# Side-chain changes in a minibinder for a peptidase S24-like protein

The target was a peptidase S24-like protein from Frankiaceae.

Target sequence: MSAPDGPALGGCDRGRLIASEQLADRFPAFWQPTPVSPSFSPRAVSVRGESMRPTLRDGDACLVLWGLPPRPGDVVVARLPERGLGVKRAEFADPDGSWWLRSDNVGVGTDSATFGMVPAADILGRVVVRYWPRPRVLRRRRVRL

Starting binder sequence: SDEEKVINERIMDLRLEDGTTLRFEAIEGKEEGKPPKTIKVELINVKGEVVATWLFELEEVEA

This is the structural model for those sequences.
């Protein structure tokens, strides 16, 4: 499944904060409401497929900061043309804010060499950490100077 | 066939560009060979105070 059922991720102000509230009922001693949300929402995703090897492998679980715009060289979750949600590396932006997205595993999967620039509104969040199977901060990788 | 455990394990802290910190921990579902099902994330300001808390379940995306 390349995206959650329905248009839940298409709106970009995203969160299953409902899931947070549901779990708060199960663990009330730990889960007091906080008054302020930042401009991003953390989410956990697992990666399917091999297009981001060696950076990410099938089954890796990652933390994504939803709503945080990319910098050149960041790994992102994006809504890809005709493919739904995917994980790619954001290499550079055009002046209109759209991004050239590439697979880290050369020749595997599709990327902007196939589907072109991806609008800023479709760059949904920055992938910052693989937390399973072993924690690792994902580093920016600048492809060109 | 699998035992389900409720656990709190610190996974790591991540320093953000504005100097704040995200702390995240696995809460339950620690089975060998599988990622934790539930993750707690806390946002910690530069003063060391927790100012936001989230609980998330794992979702799939394709690479």

All structures and outcomes described here were computed from models of the binding interface, not measured.

## Round 1: F24Y

When F24Y was introduced, predicted binding held steady. The binder's phenylalanine had rested against target L63 and V129, whereas tyrosine met target Y131 in a shifted pose. One set of contacts apparently substituted for another, and the starting design remained the parent, the best design so far.

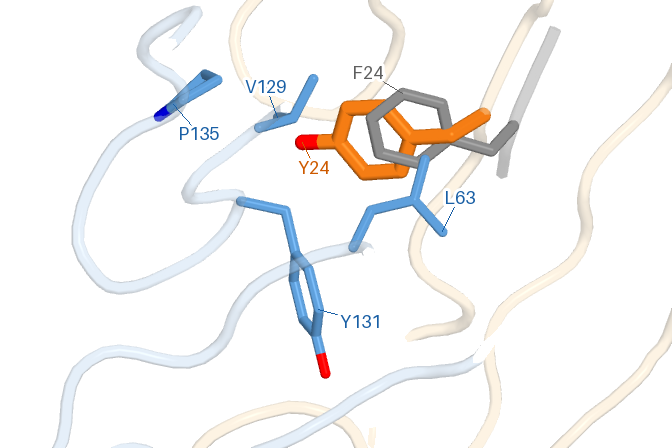
F24Y near target L63, V129 and Y131, with the old side chain gray, the new one orange and target residues blue. Throughout, dashed lines are the polar contacts of just the one model drawn; a bond that most other predictions lack is treated as absent in the text.

## Round 2: F56L+V61M

F56L+V61M made the binder bind far better in the prediction. Binder L56 kept the phenylalanine's contacts with target P42 and R43 and added A44. Binder M61 retained target V45 and the backbone hydrogen bonds to S46 and R48, but exchanged L85 and V87 for W66 and V77.

The long, flexible methionine may have reached hydrophobic surface that valine could not, although the pose also shifted and neither mutation was tested alone. This variant became the parent.

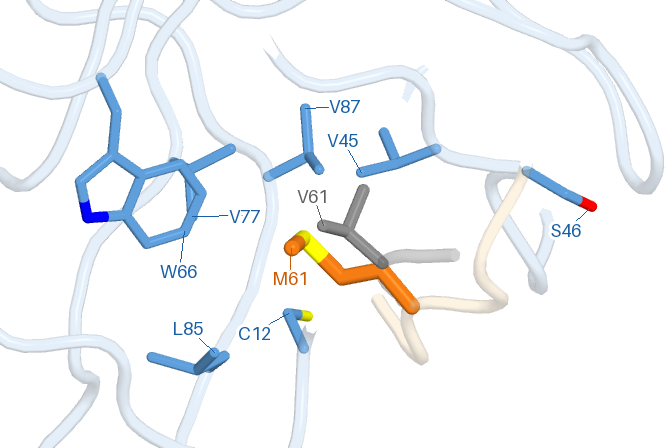
V61M among target V45, W66, V77, L85 and V87.

## Round 3: W54Q

Given W54Q, the binder was expected to bind worse. Its tryptophan, in strand 5, had lain against target L17, P38 and P42, while glutamine only grazed P42. The pose moved, and the strand lost backbone hydrogen bonds to target R16 and I18. A broad aromatic face probably suited the proline rings better than a polar amide did. W54 was retained.

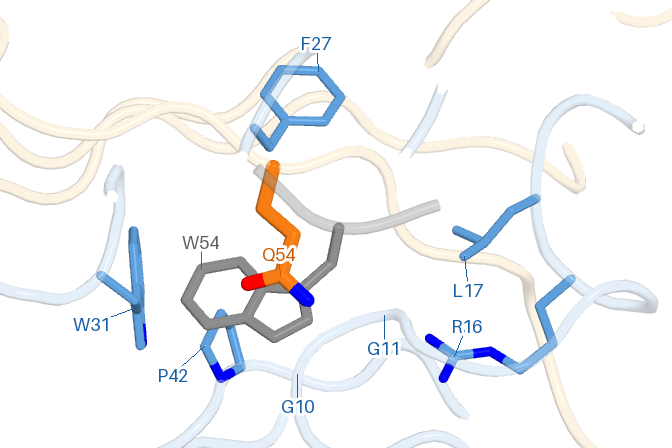
W54Q with target R16, L17 and P42.

## Round 4: P35K+T53E

The binder bearing P35K+T53E was predicted to perform like the parent. Binder K35 preserved the loop's contacts with target A61 and W132 and added hydrogen bonds to S46 and the G59 backbone. Binder E53 formed a salt bridge with target R16, and its backbone bond moved there from I18. The new polar interactions may only have repaid the cost of shedding water. Neither mutation was kept.

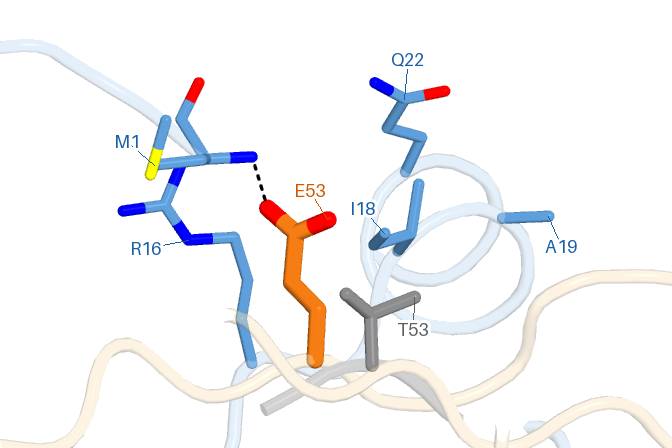
T53E beside target R16 and I18.

## Round 5: F24I

Introducing F24I gave tighter predicted binding. The isoleucine, in strand 3, still touched target L63 but no longer reached V129. Elsewhere, binder M12, I39 and M61 gained contacts with target Y131, A44 and V87, respectively. Since tyrosine had brought no benefit here, a smaller aliphatic group may have let the surfaces settle together better than either ring did. F24I was carried forward.

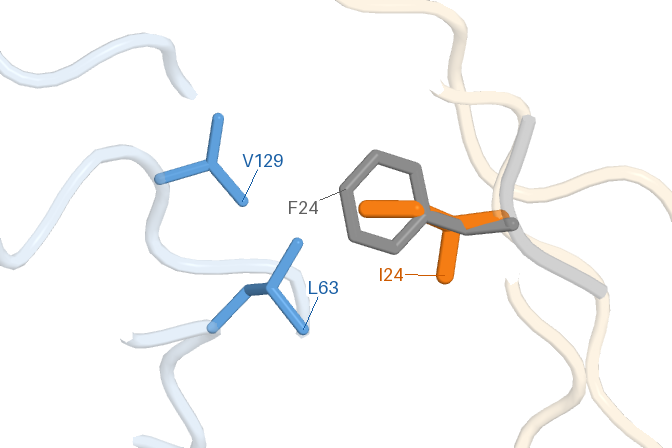
F24I with target L63 and V129.

## Round 6: E60D

E60D made no appreciable difference to computed binding. Like glutamate, the shorter aspartate in strand 6 lay against target R48, and it also formed a salt bridge with that arginine. Either acid seemed an adequate partner, and the parent was unchanged.

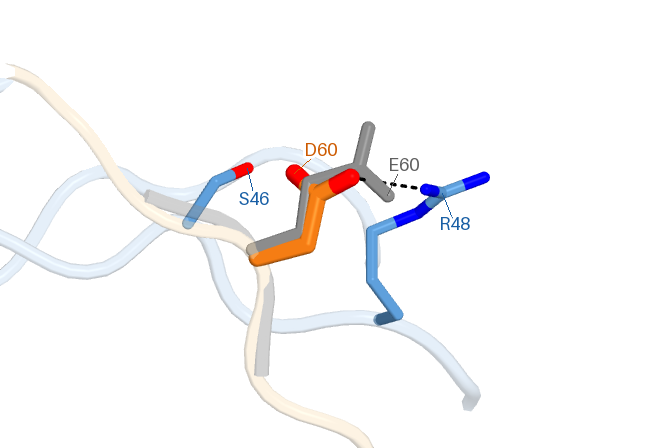
E60D beside target S46 and R48.

## Round 7: A52M+A63L

With A52M+A63L, the binder was expected to bind much as before. Binder M52 merely brushed target P38. At the binder's C-terminus, A63 had made backbone hydrogen bonds to target R48 and S51, whereas leucine leaned on L85, G86 and V87. Binder M61 also lost its backbone bond to target R48. Added packing plausibly balanced the lost bonds, and the pair was set aside.

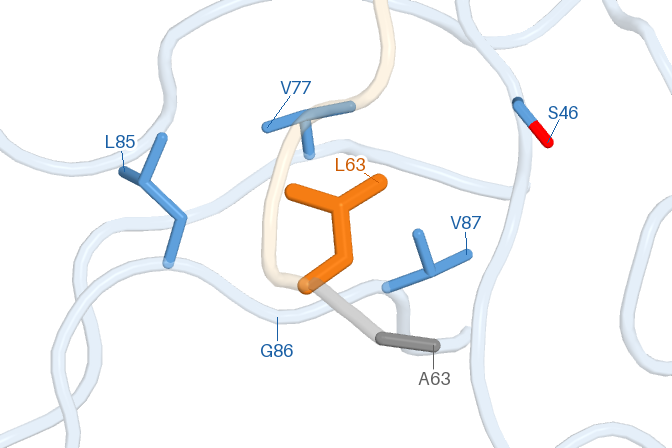
A63L near target L85, G86 and V87, with the old binder overlaid on the new pose.

## Round 8: I39T+E57D

The variant carrying I39T+E57D matched the parent in predicted binding. In strand 4, binder I39 had contacted target A44 and Y131, but threonine kept only a faint touch on Y131. Binder residue 57 scarcely reached target A44 as either acid. The lost packing appeared dispensable, or was offset by a new hydrogen bond from the binder's A63 backbone to target K88. The parent stood.

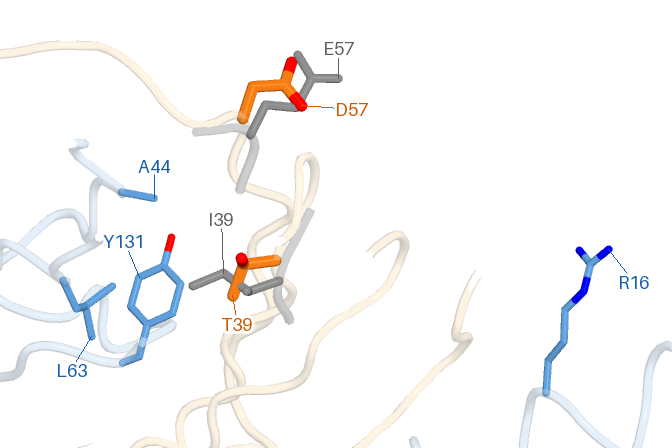
I39T+E57D with target R16, A44, L63 and Y131.

## Round 9: I24F+A63S

When I24F+A63S was introduced, predicted binding became far looser. The restored phenylalanine still met target L63, but binder M12 lost target Y131 and P135, and binder I39 lost target A44. Binder S63 gave up alanine's backbone bonds to target R48 and S51. Round 5 suggested that the reversion caused part of the decline, although serine's share was not isolated. Both mutations were discarded.

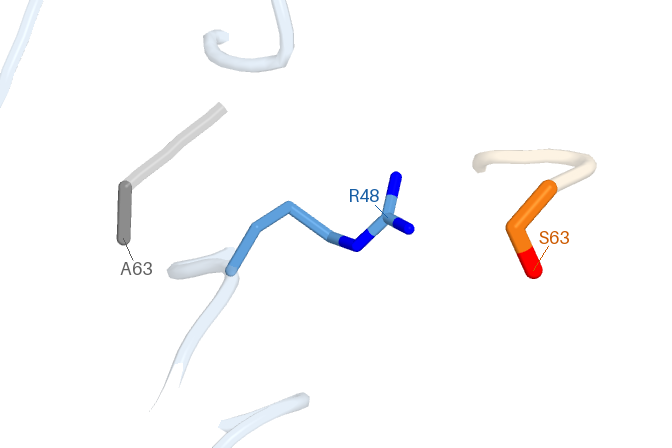
A63S beside target R48, with the old binder overlaid on the new pose.

## Round 10: D2M+E4L

D2M+E4L improved the binder's modelled hold on the target. Neither acidic residue near the N-terminus had made a lasting contact. Now binder M2 touched target V128 and hydrogen-bonded through its backbone to R139, while binder L4 nestled against target V129, P135, R136 and V137.

Nonpolar side chains probably suited this largely hydrophobic patch better than carboxylates, outweighing contacts lost by binder I11 and M12. The two mutations shared the credit and entered the parent together.

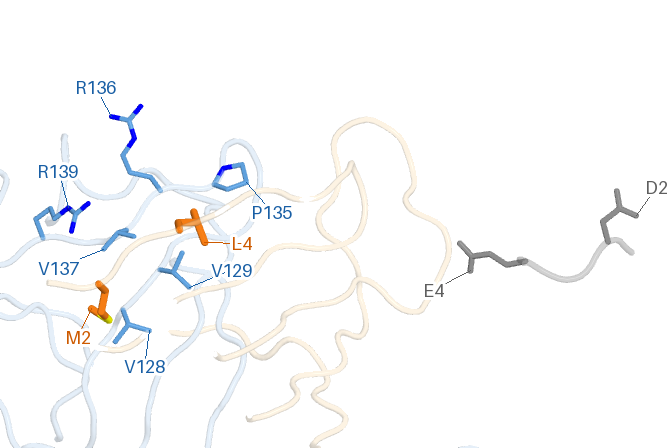
D2M+E4L with target V128, V129, P135, V137 and R139, the old binder overlaid on the new pose.

## Round 11: I39V

Given I39V, the binder was expected to bind no differently. Valine, one carbon smaller, kept target Y131 but lost A44, while binder T53 gained backbone bonds to target I18 and A19. As in round 8, position 39 seemed to tolerate a smaller β-branched residue. The parent kept isoleucine.

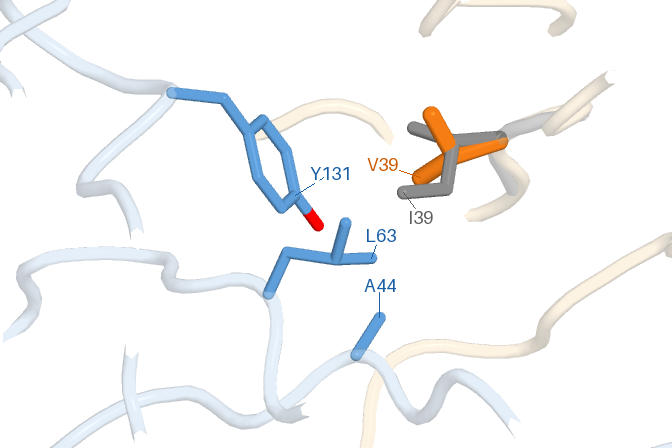
I39V near target A44, L63 and Y131.

## Round 12: A52M

The binder bearing A52M performed like the parent in the calculation. Its alanine in strand 5 had no consistent partner, and methionine reached target L17. That added hydrophobic contact was apparently too peripheral to matter, and the mutation was not adopted.

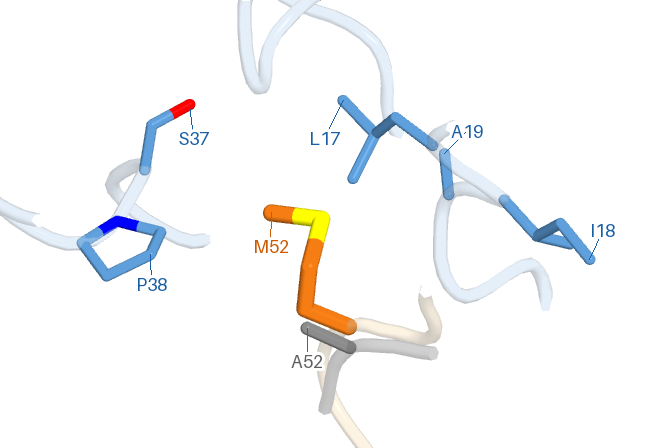
A52M near target L17, I18 and P38.

## Round 13: A52R+L55I

Introducing A52R+L55I left predicted binding level. Binder R52 rested on target P38, while neither leucine nor isoleucine at binder position 55 engaged the target consistently. With alanine, methionine and arginine all accommodated, position 52 appeared to contribute little. The parent stayed the same.

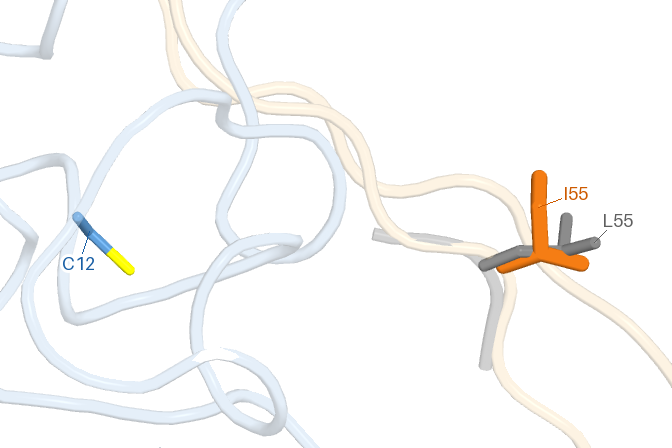
L55I with target C12.

## Round 14: E17K+A63W

E17K+A63W weakened computed binding. The lysine replaced a binder loop's salt bridge to target R71 with two neighboring positive charges. Binder W63 spread across target V45, V47, R48, V77 and L85 through V87, but alanine's backbone bonds disappeared, as did those from binder M61 to target S46 and R48. Charge repulsion, disturbed strand pairing or both could have outweighed the new packing. The pair was dropped.

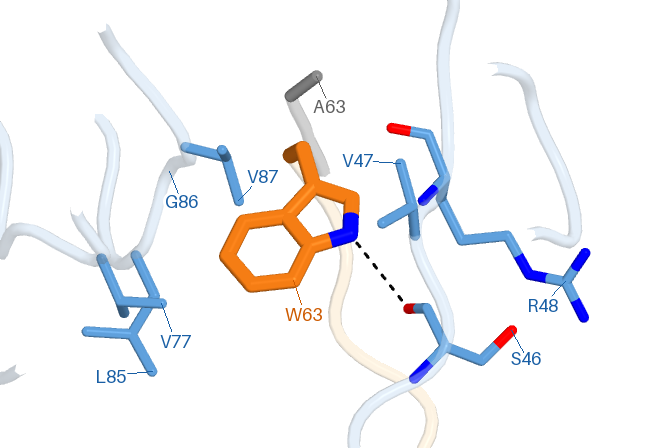
A63W among target S46, V47, R48, V77, L85 and V87.

## Round 15: L14P

With L14P, the binder was expected to bind far worse. Its leucine in strand 2 had covered target V128 and V129, whereas proline only skimmed S39. The pose shifted, and binder M2, V6 and M12 lost contacts with target V128, P135 and Y131, respectively. Proline lacks an amide hydrogen and constrains the backbone, so it probably distorted the strand besides removing a hydrophobic anchor. L14 stayed.

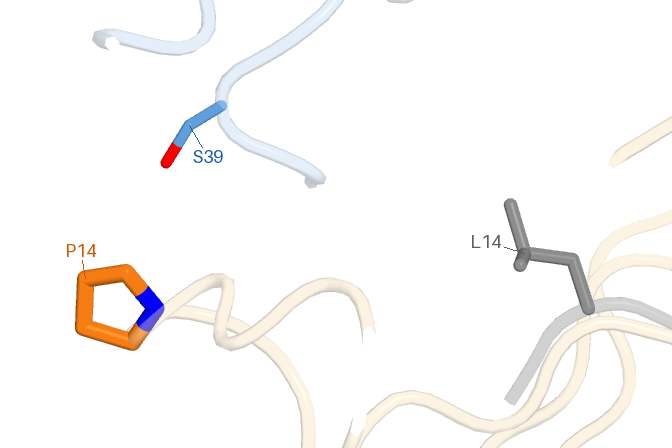
L14P near target S39, with the old binder overlaid on the new pose.

## Round 16: L4W+M12V

The variant carrying L4W+M12V fell below the parent in predicted binding. Binder W4 left leucine's site on target V129, P135, R136 and V137 and met F27 instead. Binder V12 kept target P135 but lacked methionine's contact with Y131. Excess bulk at one position, insufficient reach at the other, or both may have been responsible. Neither mutation was retained.

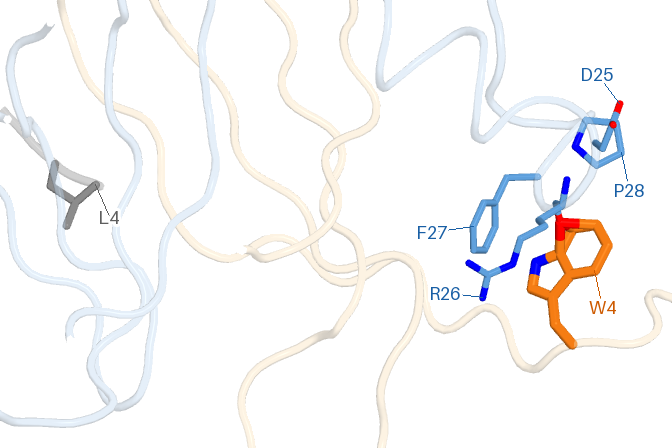
L4W beside target D25, R26, F27 and P28.

## Round 17: I39Y+A63E

When I39Y+A63E was introduced, modelled binding loosened. Binder Y39 retained the contacts with target A44 and Y131. Binder E63, however, lost alanine's backbone bonds to target R48, S51, R83 and K88, and its neighbor E62 lost the backbone bond to target V87. This pointed to a disturbed C-terminus, although a cost from tyrosine could not be excluded. The parent was kept.

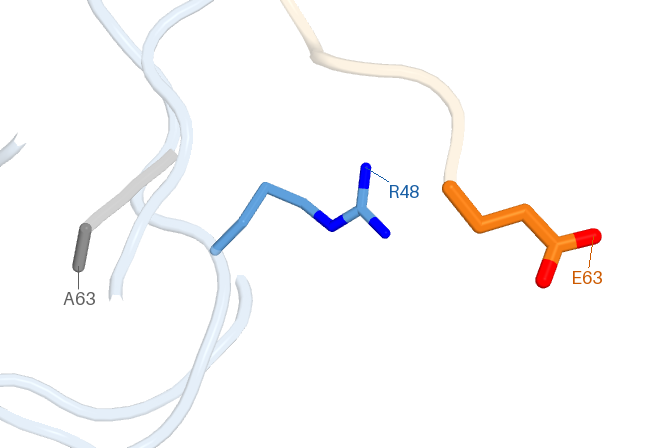
A63E beside target R48, with the old binder overlaid on the new pose.

## Round 18: L58M

L58M left the binder's predicted affinity about the same. In the loop before strand 6, methionine lay along target A44, V45 and S46 just as leucine had. The two similarly sized nonpolar residues seemed interchangeable, and leucine remained.

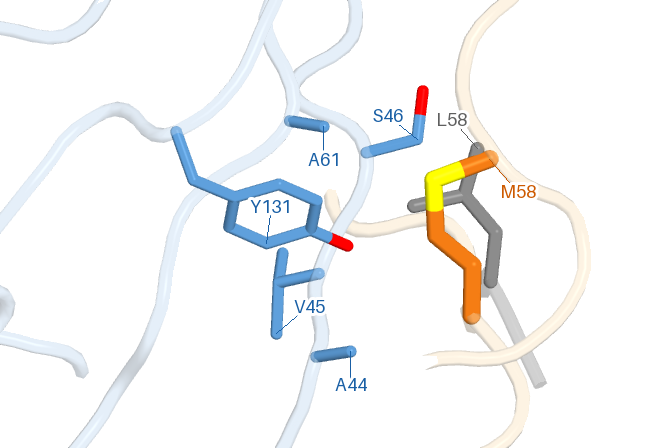
L58M against target A44, V45 and S46.

## Round 19: E17D

Given E17D, the binder was expected to bind as well as the parent. Aspartate preserved the salt bridge to target R71, suggesting that this loop could accommodate a shorter side chain of the same charge. The mutation was not carried forward.

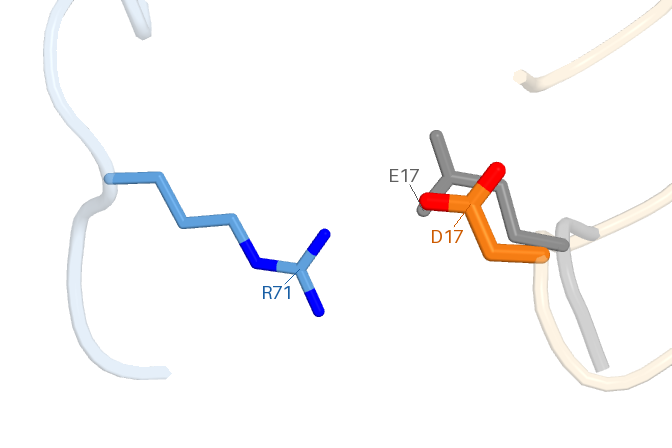
E17D beside target R71.

## The resulting design and the target's preferences

The best design overall came from round 10. It carried D2M+E4L+F24I+F56L+V61M and was predicted to bind far better than the starting design, with a confidently modelled interface.

Final binder sequence: SMELKVINERIMDLRLEDGTTLRIEAIEGKEEGKPPKTIKVELINVKGEVVATWLLELEEMEA

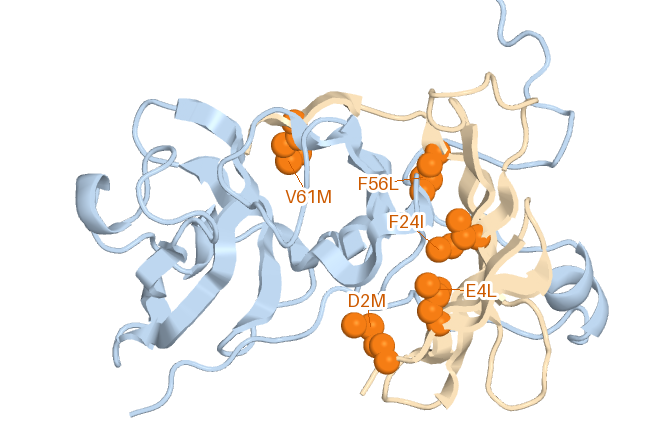
The whole final complex, with the target pale blue, the binder pale orange and side chains that differ from the start shown as orange spheres.

The predictions favored aliphatic side chains against the target's hydrophobic patch at V128, V129, Y131, P135 and V137, supplied by binder M2, L4, M12 and L14. Against target L63, binder position 24 did better with isoleucine than with an aromatic ring, whereas target P38 and P42 favored tryptophan over glutamine at binder position 54.

The predictions also favored L56 and M61 together in the binder's C-terminal segment, where E59, M61 and a small terminal A63 paired with the target backbone at A44, S46 and R48. Either acid served at binder positions 17 and 60, opposite target R71 and R48, and binder positions 39, 52 and 58 allowed some variation.

The clearest changes to avoid in the binder were proline at position 14 and glutamine at 54. Lysine at 17, tryptophan at 4, valine at 12, tyrosine at 39, and serine, glutamate or tryptophan at 63 were suspect, but each was tested only in a pair. Overall, the predictions favored well-fitted nonpolar side chains that left the backbone hydrogen bonds to the target intact.